Redesigning a nanobody against a Pseudoclavibacter diphosphokinase

The target is 2-amino-4-hydroxy-6-hydroxymethyldihydropteridine diphosphokinase, a folate-pathway enzyme, from an unclassified Pseudoclavibacter. The site spans strands, helices and surrounding loops, mixing hydrophobic side chains with acids and arginines.

Target sequence: MNENSQPSASRAAVIALGSNLGDTGATLQAAVRDLGATAGITVERMSRIHETVAVSLDGPDPSRPRFANAVALISTTLEPLPLLHALQAIEQRHHRRRDVRWGDRTLDLDIVDIPGVRLQTAELTVPHVRAAERDFVLAPWAEIDPTATLSGTPIVELLARVRSEGQES

Starting nanobody: EVQLVESGGGVVQPGGSLRLSCAASGSIFSYSDMAWYRQAPGKQRELVALIYRSGGTDSADSVKGRFTISRVNAKDTVYLQMNSLRPEDTALYYCYMLEGMFGSELEYWGQGTLVTVSS

In silico complex, binder last:
Amino acid sequence: MNENSQPSASRAAVIALGSNLGDTGATLQAAVRDLGATAGITVERMSRIHETVAVSLDGPDPSRPRFANAVALISTTLEPLPLLHALQAIEQRHHRRRDVRWGDRTLDLDIVDIPGVRLQTAELTVPHVRAAERDFVLAPWAEIDPTATLSGTPIVELLARVRSEGQES
Amino acid sequence: EVQLVESGGGVVQPGGSLRLSCAASGSIFSYSDMAWYRQAPGKQRELVALIYRSGGTDSADSVKGRFTISRVNAKDTVYLQMNSLRPEDTALYYCYMLEGMFGSELEYWGQGTLVTVSS
Repeated sequence: MNENSQPSASRAAVIALGSNLGDTGATLQAAVRDLGATAGITVERMSRIHETVAVSLDGPDPSRPRFANAVALISTTLEPLPLLHALQAIEQRHHRRRDVRWGDRTLDLDIVDIPGVRLQTAELTVPHVRAAERDFVLAPWAEIDPTATLSGTPIVELLARVRSEGQES
Repeated sequence: EVQLVESGGGVVQPGGSLRLSCAASGSIFSYSDMAWYRQAPGKQRELVALIYRSGGTDSADSVKGRFTISRVNAKDTVYLQMNSLRPEDTALYYCYMLEGMFGSELEYWGQGTLVTVSS
């Protein structure tokens, strides 16, 4: 028996989805279908879609279009960089509007975490550097995987931390 | 702690070329969309060219065919190649970065680099 006779190992990954342009709910549903149609990706769960206030450098900014956000738990046989490229290909299929105002996003797909993987390269950082700072990632993630950890810290604790900091003047 | 530092501006004759560079620090450059804006004296700041994190680009009609935006993620750097420069391209050119991870719109601006096109 040799190593090459076995299928590639499958691993868990956490994908964040976001959109603030057009029919955002339909866009996120289509993106999840595209994920599941990608060779080497199986979608295990998807959170409900959360509507969130855009966050600027000065904090939440309700004058900006609101985002639709969700998290998907996937199983994948793809290595991290090929996985990123697959996500980017899906994003490209949804960035077809030439008249989109600069700053509005049809679809963002980001790798939040791949348990057991730590990477820091010019193209990809795992876990995502912003994951611990964003309730619009942590809330939908905790909804579908409340016992998950990010770098050893329970994500429900991270979510509580972010929400308490966001409430201060 | 994100900083954007432009360089490459200067004085050039009509028809000449310049290449602007913008080096980013303190951010995950590969997750950001980048753009160049310009502001001529007495005018509003306007978009010149943009490049998405996925590599797609667009530019203002007034510079199409003359200016090309590009990026090198390994260097955390975005470039603006400006050819066939005209006096009306004279402006302060600003680097702009949008770190827009799914619900955040963190906008950063450089200090600007001056381009003067004169005979």

Numbering runs sequentially along each chain, without an antibody scheme. All structures and changes in binding described here are calculated, not measured. Each design is compared with the template, the best design so far, which begins as the starting nanobody. Substitutions are always in the binder.

Design 1. S32N in CDR1 leaves predicted binding about the same. Neither serine nor asparagine makes a steady contact with the target, so the template keeps S32.

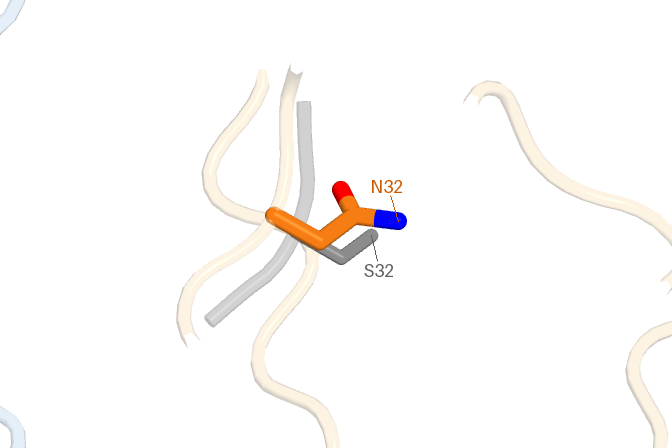
S32N, with no target residue near enough to draw; close-ups show old side chains in gray, new ones in orange and target residues in blue. Here and below, any dashes link polar atoms that lie close in one sampled model; a bond that most other predictions lack is treated as absent in the text.

Design 2. Y31F in CDR1 and Y108D in CDR3 give a large predicted loss, with no reliable pose. Y31 had hydrogen-bonded to the backbone of target T125 and rested against H128, while Y108 covered target L57. Losing the hydroxyl could matter, as could placing a charge beside a leucine. Neither substitution is kept.

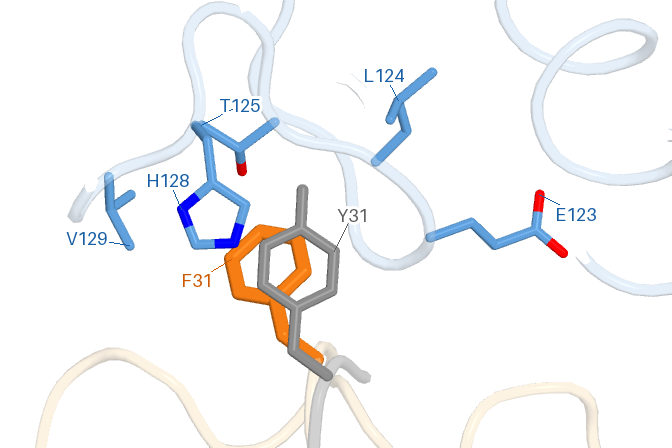
Y31F with target E123, T125, H128 and V129.

Design 3. With I28V in CDR1 and G56V in CDR2, the nanobody is predicted to bind more tightly. Position 28 merely trades a glancing contact with target V129 for one with R130. V56 meets target Q92, where glycine made no steady contact. That added packing is a plausible cause, though the substitutions are not tested separately. Both enter the template.

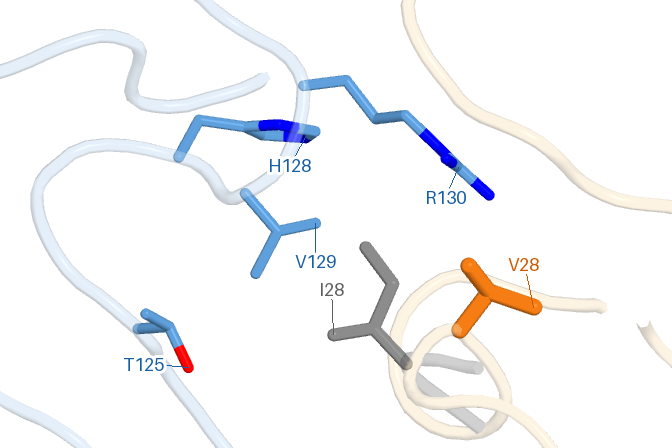
I28V with target H128, V129 and R130.

Design 4. S30A with Y31E in CDR1 underperforms in silico. Position 30 still touches target E123. E31 stays against target H128 but loses V129 and brings a negative charge close to D110. That repulsion may outweigh new contacts from binder F102 to target V112 and binder E107 to target R64. The template stands.

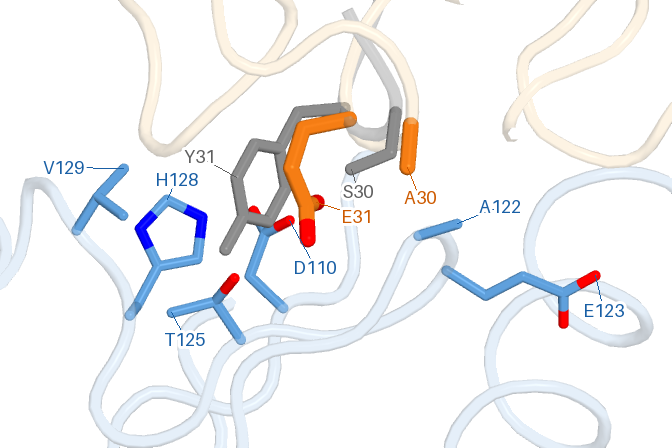
S30A and Y31E with target D110, E123, H128 and V129.

Design 5. S54M in CDR2 and E99Q in CDR3 are strongly disfavored by the calculation, which cannot place the binder with confidence. S54 had touched target Q88 and hydrogen-bonded to Q92, and E99 had formed a salt bridge with target R130. Methionine lacks the hydroxyl and glutamine the charge, so either could contribute. Both are dropped.

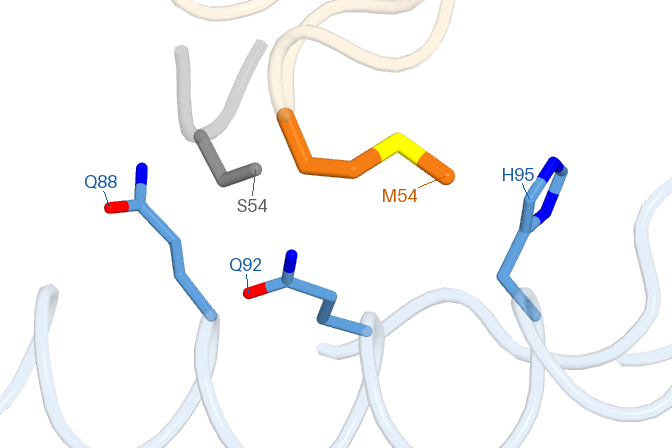
S54M with target Q88, Q92 and H95.

Design 6. A large predicted loss follows S32D and D33Y in CDR1, and the pose becomes uncertain. S32 had no steady partner, but D33 formed a salt bridge with target R105. Replacing that acid with a bulky neutral ring is the likelier cause, though the new charge at 32 may also matter. The template is unchanged.

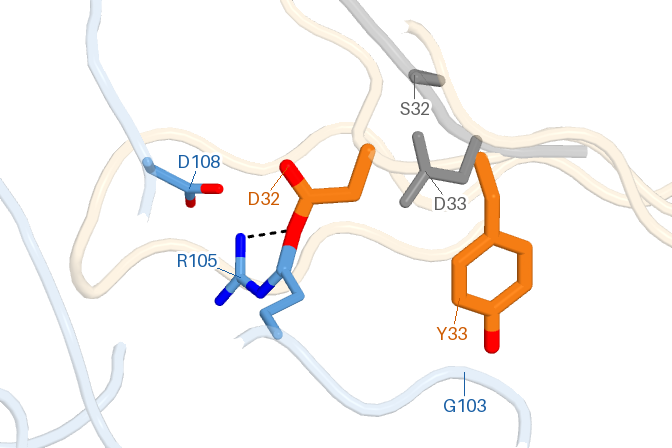
S32D and D33Y with target G103, R105 and D108.

Design 7. The CDR3 pair G103N and L106P is predicted to bind more weakly. N103 touches target F136 but lacks glycine's backbone hydrogen bond to D108. P106 keeps target L57 and gives up S56, and binder F102 loses its backbone bond to target N69. Both substitutions restrict the backbone, which may disturb the loop's fit. Neither is retained.

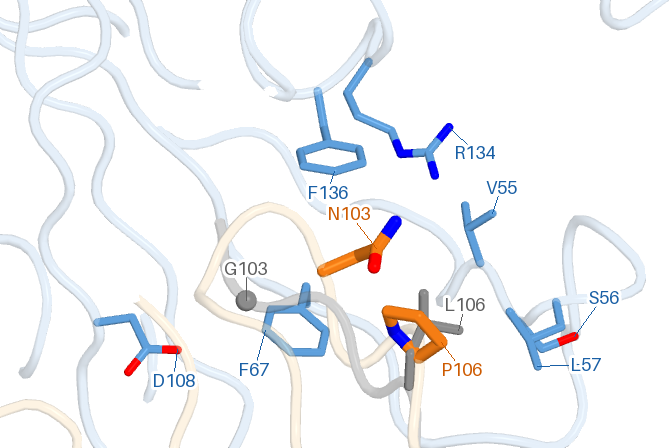
G103N and L106P with target S56, L57, D108 and F136.

Design 8. L98G and Y108G in CDR3 underperform badly in silico, leaving no dependable pose. L98 had lain against target G103 and R105, with a backbone hydrogen bond to the latter, and Y108 against target L57. Two glycines remove this packing surface and probably loosen the loop. The template stays.

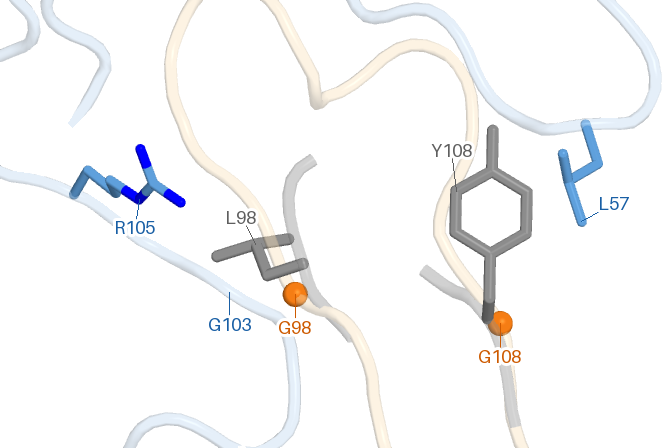
L98G and Y108G, overlaid on the earlier design's pose, with target L57, G103 and R105.

Design 9. R53Q in CDR2 with Y108S in CDR3 brings a large predicted loss and an unresolved pose. Despite lying near target R105, R53 had formed salt bridges with E91 and D110 and a hydrogen bond to the L109 backbone. Glutamine cannot supply that charge, and serine offers little cover for target L57. Both are discarded.

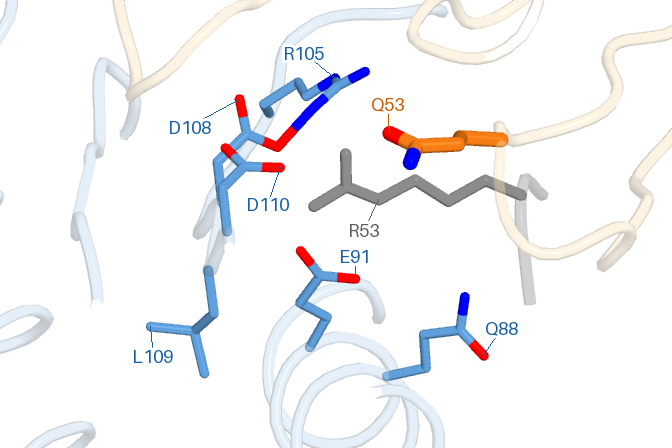
R53Q with target E91, R105, L109 and D110.

Design 10. The calculation disfavors V56I in CDR2 with G103L in CDR3. I56 meets target Q92 just as valine does. L103 presses against target G18 and F67 but loses the backbone bond to D108. Hydrogen bonds from binder S54 to target Q92 and binder F102 to target N69 also disappear, suggesting that the extra bulk shifts the fit. The template is retained.

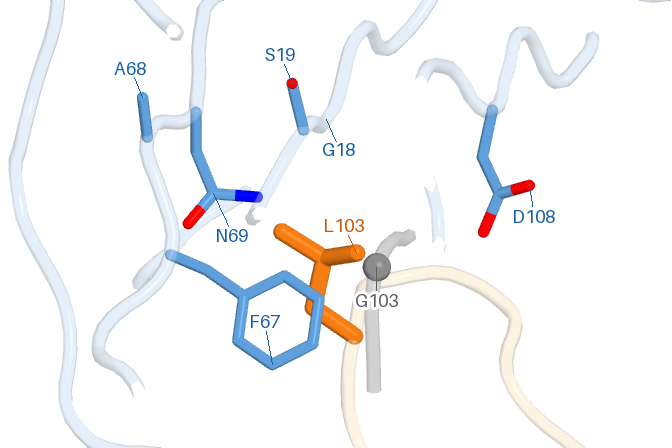
G103L with target G18, F67, N69 and D108.

Design 11. S54V in CDR2 and L106F in CDR3 produce a predicted loss. V54 touches target E91 and Q92 without serine's hydrogen bond, and binder V56 loses Q92. F106 adds target V55 and R134 to leucine's contacts, and binder R53 gains a salt bridge with target D108. The added contacts evidently do not compensate, and neither substitution is kept.

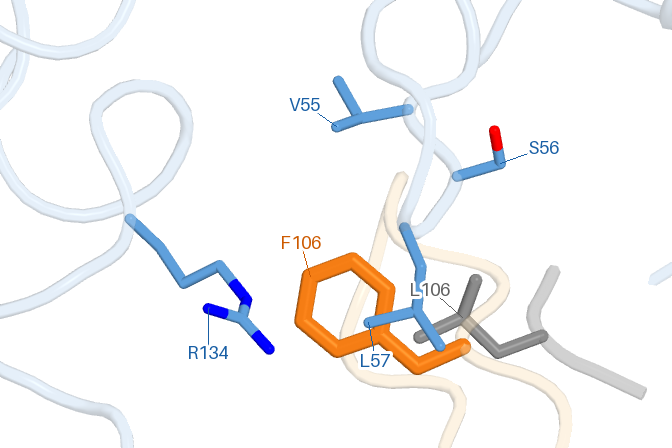
L106F with target V55, S56, L57 and R134.

Design 12. Y31I in CDR1 with F102L in CDR3 outperforms the template in silico. I31 keeps target H128 and releases V129. F102 had sat among target A16, D110, F136 and V137, among others, whereas L102 occupies a different patch, by G18, S19, F67, R105 and D108. Binder E99 also gains a salt bridge with target R134. The rearranged loop may explain the gain, but neither substitution is isolated. This becomes the template.

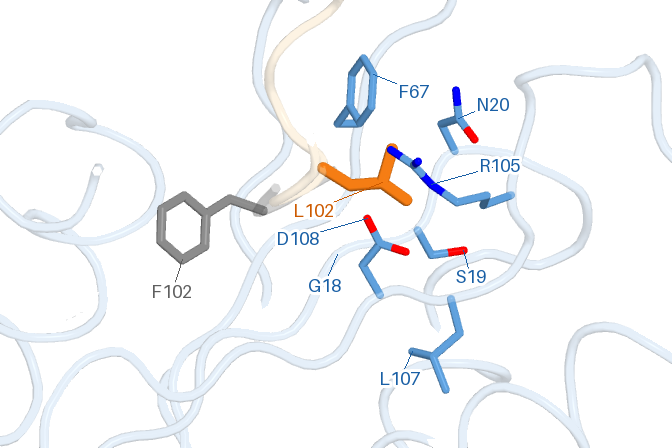
F102L with target G18, S19, F67, R105 and D108.

Design 13. G103L alone is predicted to bind more weakly. In this template, G103 makes a backbone-to-backbone hydrogen bond with target V55, which leucine exchanges for contact with F67. This single substitution suggests that glycine's small size and flexibility are worth more here than hydrophobic surface. G103 stays.

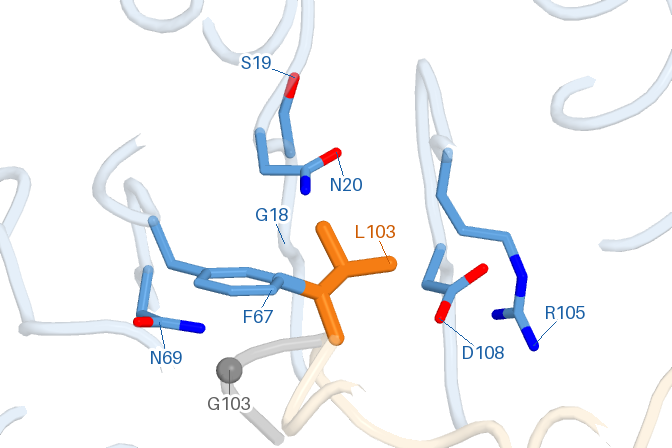
G103L with target G18, N20, F67 and N69.

Design 14. I31S in CDR1 and Y108F in CDR3 underperform in silico. Serine only grazes target H128, against which isoleucine had packed, while F108 preserves the contact with target L57. Binder E99 loses its salt bridge to target R134. Reduced packing at 31 is a reasonable explanation, although the missing hydroxyl at 108 may count too. Both are dropped.

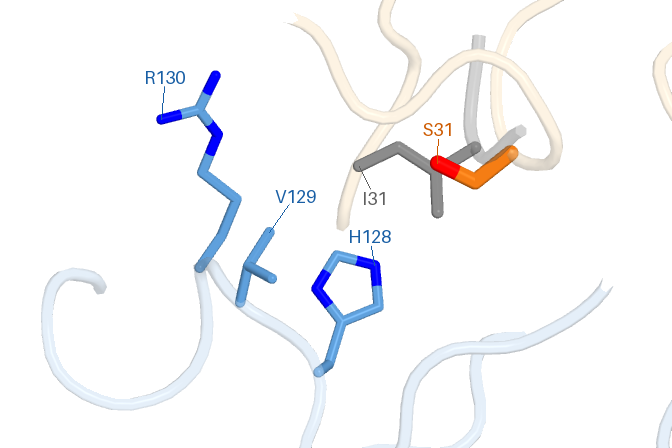
I31S with target H128, V129 and R130.

Design 15. G100K and L102F in CDR3 yield a predicted gain. Where glycine only brushed target R105 and D108, K100 lies along F67 and D108 and hydrogen-bonds to N20 and the R105 backbone. The restored F102 returns to the pocket of target A16, V112 and V137. Lysine thus takes over part of the patch L102 had occupied, and filling both places at once may explain the result. Both substitutions join the template.

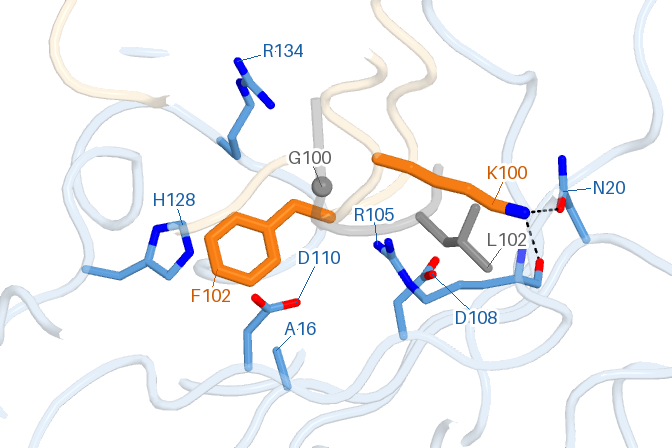
G100K and L102F, with the earlier binder overlaid on the new pose, near target A16, N20, R105, D108 and D110.

Design 16. G103L with L106F in CDR3 is predicted to bind far more weakly. L103 touches target G18, F67, N69 and F136, but again forfeits the backbone bond to V55. F106 spreads onto target V55 and R134, while binder K100 now lies near the like charge of target R105. Crowding within the loop is a plausible cause. The template stands.

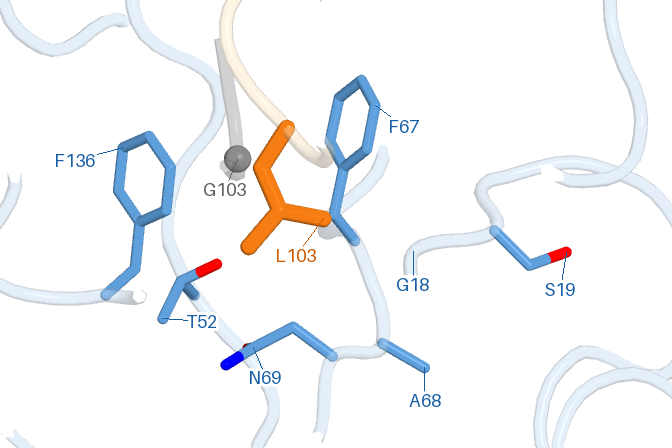
G103L with target G18, F67, N69 and F136.

Design 17. S54Y and D58V in CDR2 make little difference to predicted binding. Y54 loses the hydrogen bond to target Q92 but extends its contacts to E91 and R105, perhaps an even trade. V58 touches target W102 as aspartate does, while binder L50 loses that contact. Neither substitution is adopted.

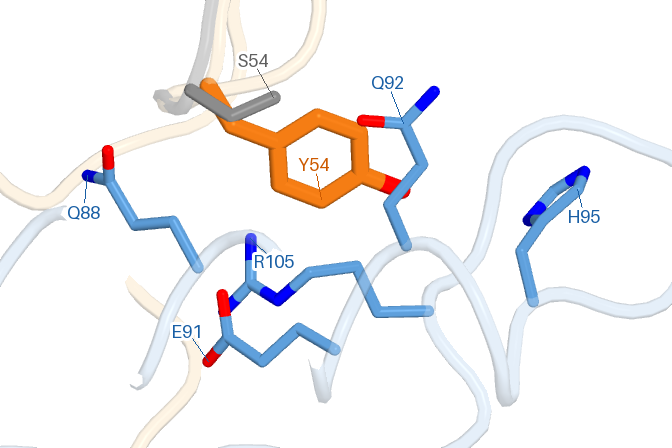
S54Y with target Q88, E91, Q92 and R105.

Design 18. S32N, now on a different template, is favored by the calculation. N32 still has no steady target partner, and the only added contact is between binder V28 and target V129. An indirect effect on CDR1 shape is possible, but the contacts do not clearly explain why this differs from design 1. The substitution is kept.

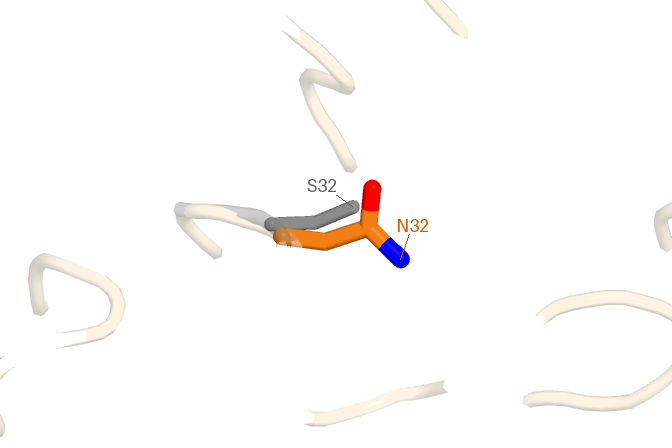
S32N, with no target residue near enough to draw.

Design 18 is the best overall. It carries I28V, Y31I, S32N, G56V and G100K, has a confidently modelled interface, and is predicted to bind far more tightly than the starting nanobody.

Final nanobody: EVQLVESGGGVVQPGGSLRLSCAASGSVFSINDMAWYRQAPGKQRELVALIYRSGVTDSADSVKGRFTISRVNAKDTVYLQMNSLRPEDTALYYCYMLEKMFGSELEYWGQGTLVTVSS

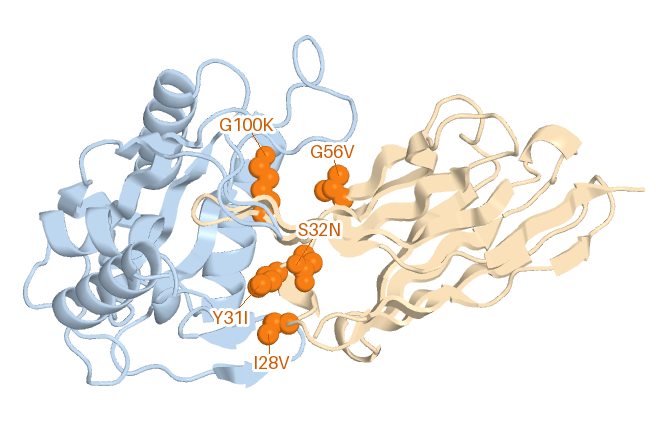
The final complex, with the target in pale blue, the binder in pale orange and side chains that differ from the start as orange spheres.

The predictions favor a binder whose CDR3 fills adjoining patches: lysine at 100 along target N20, F67 and D108, phenylalanine at 102 by target A16, V112 and V137, and glycine at 103 to let the backbone approach target V55. Binder L106 and Y108 cover target L57. Around this core, the favored designs keep complementary charges, pairing binder D33 with target R105, binder R53 with target E91 and D110, and binder E99 with target R130 and R134. At the edges they carry modest hydrophobic side chains, I31 against target H128 and V56 against target Q92, with asparagine at 32 helping only in the later template.

The clearest thing to avoid is a side chain at 103, where every design with a replacement is disfavored. Evidence from paired substitutions also argues, less firmly, against an acid at 31, removing the salt-bridging charges, replacing L106, or shrinking L98 or Y108. Extra contacts alone do not ensure a predicted gain, especially when they displace backbone hydrogen bonds.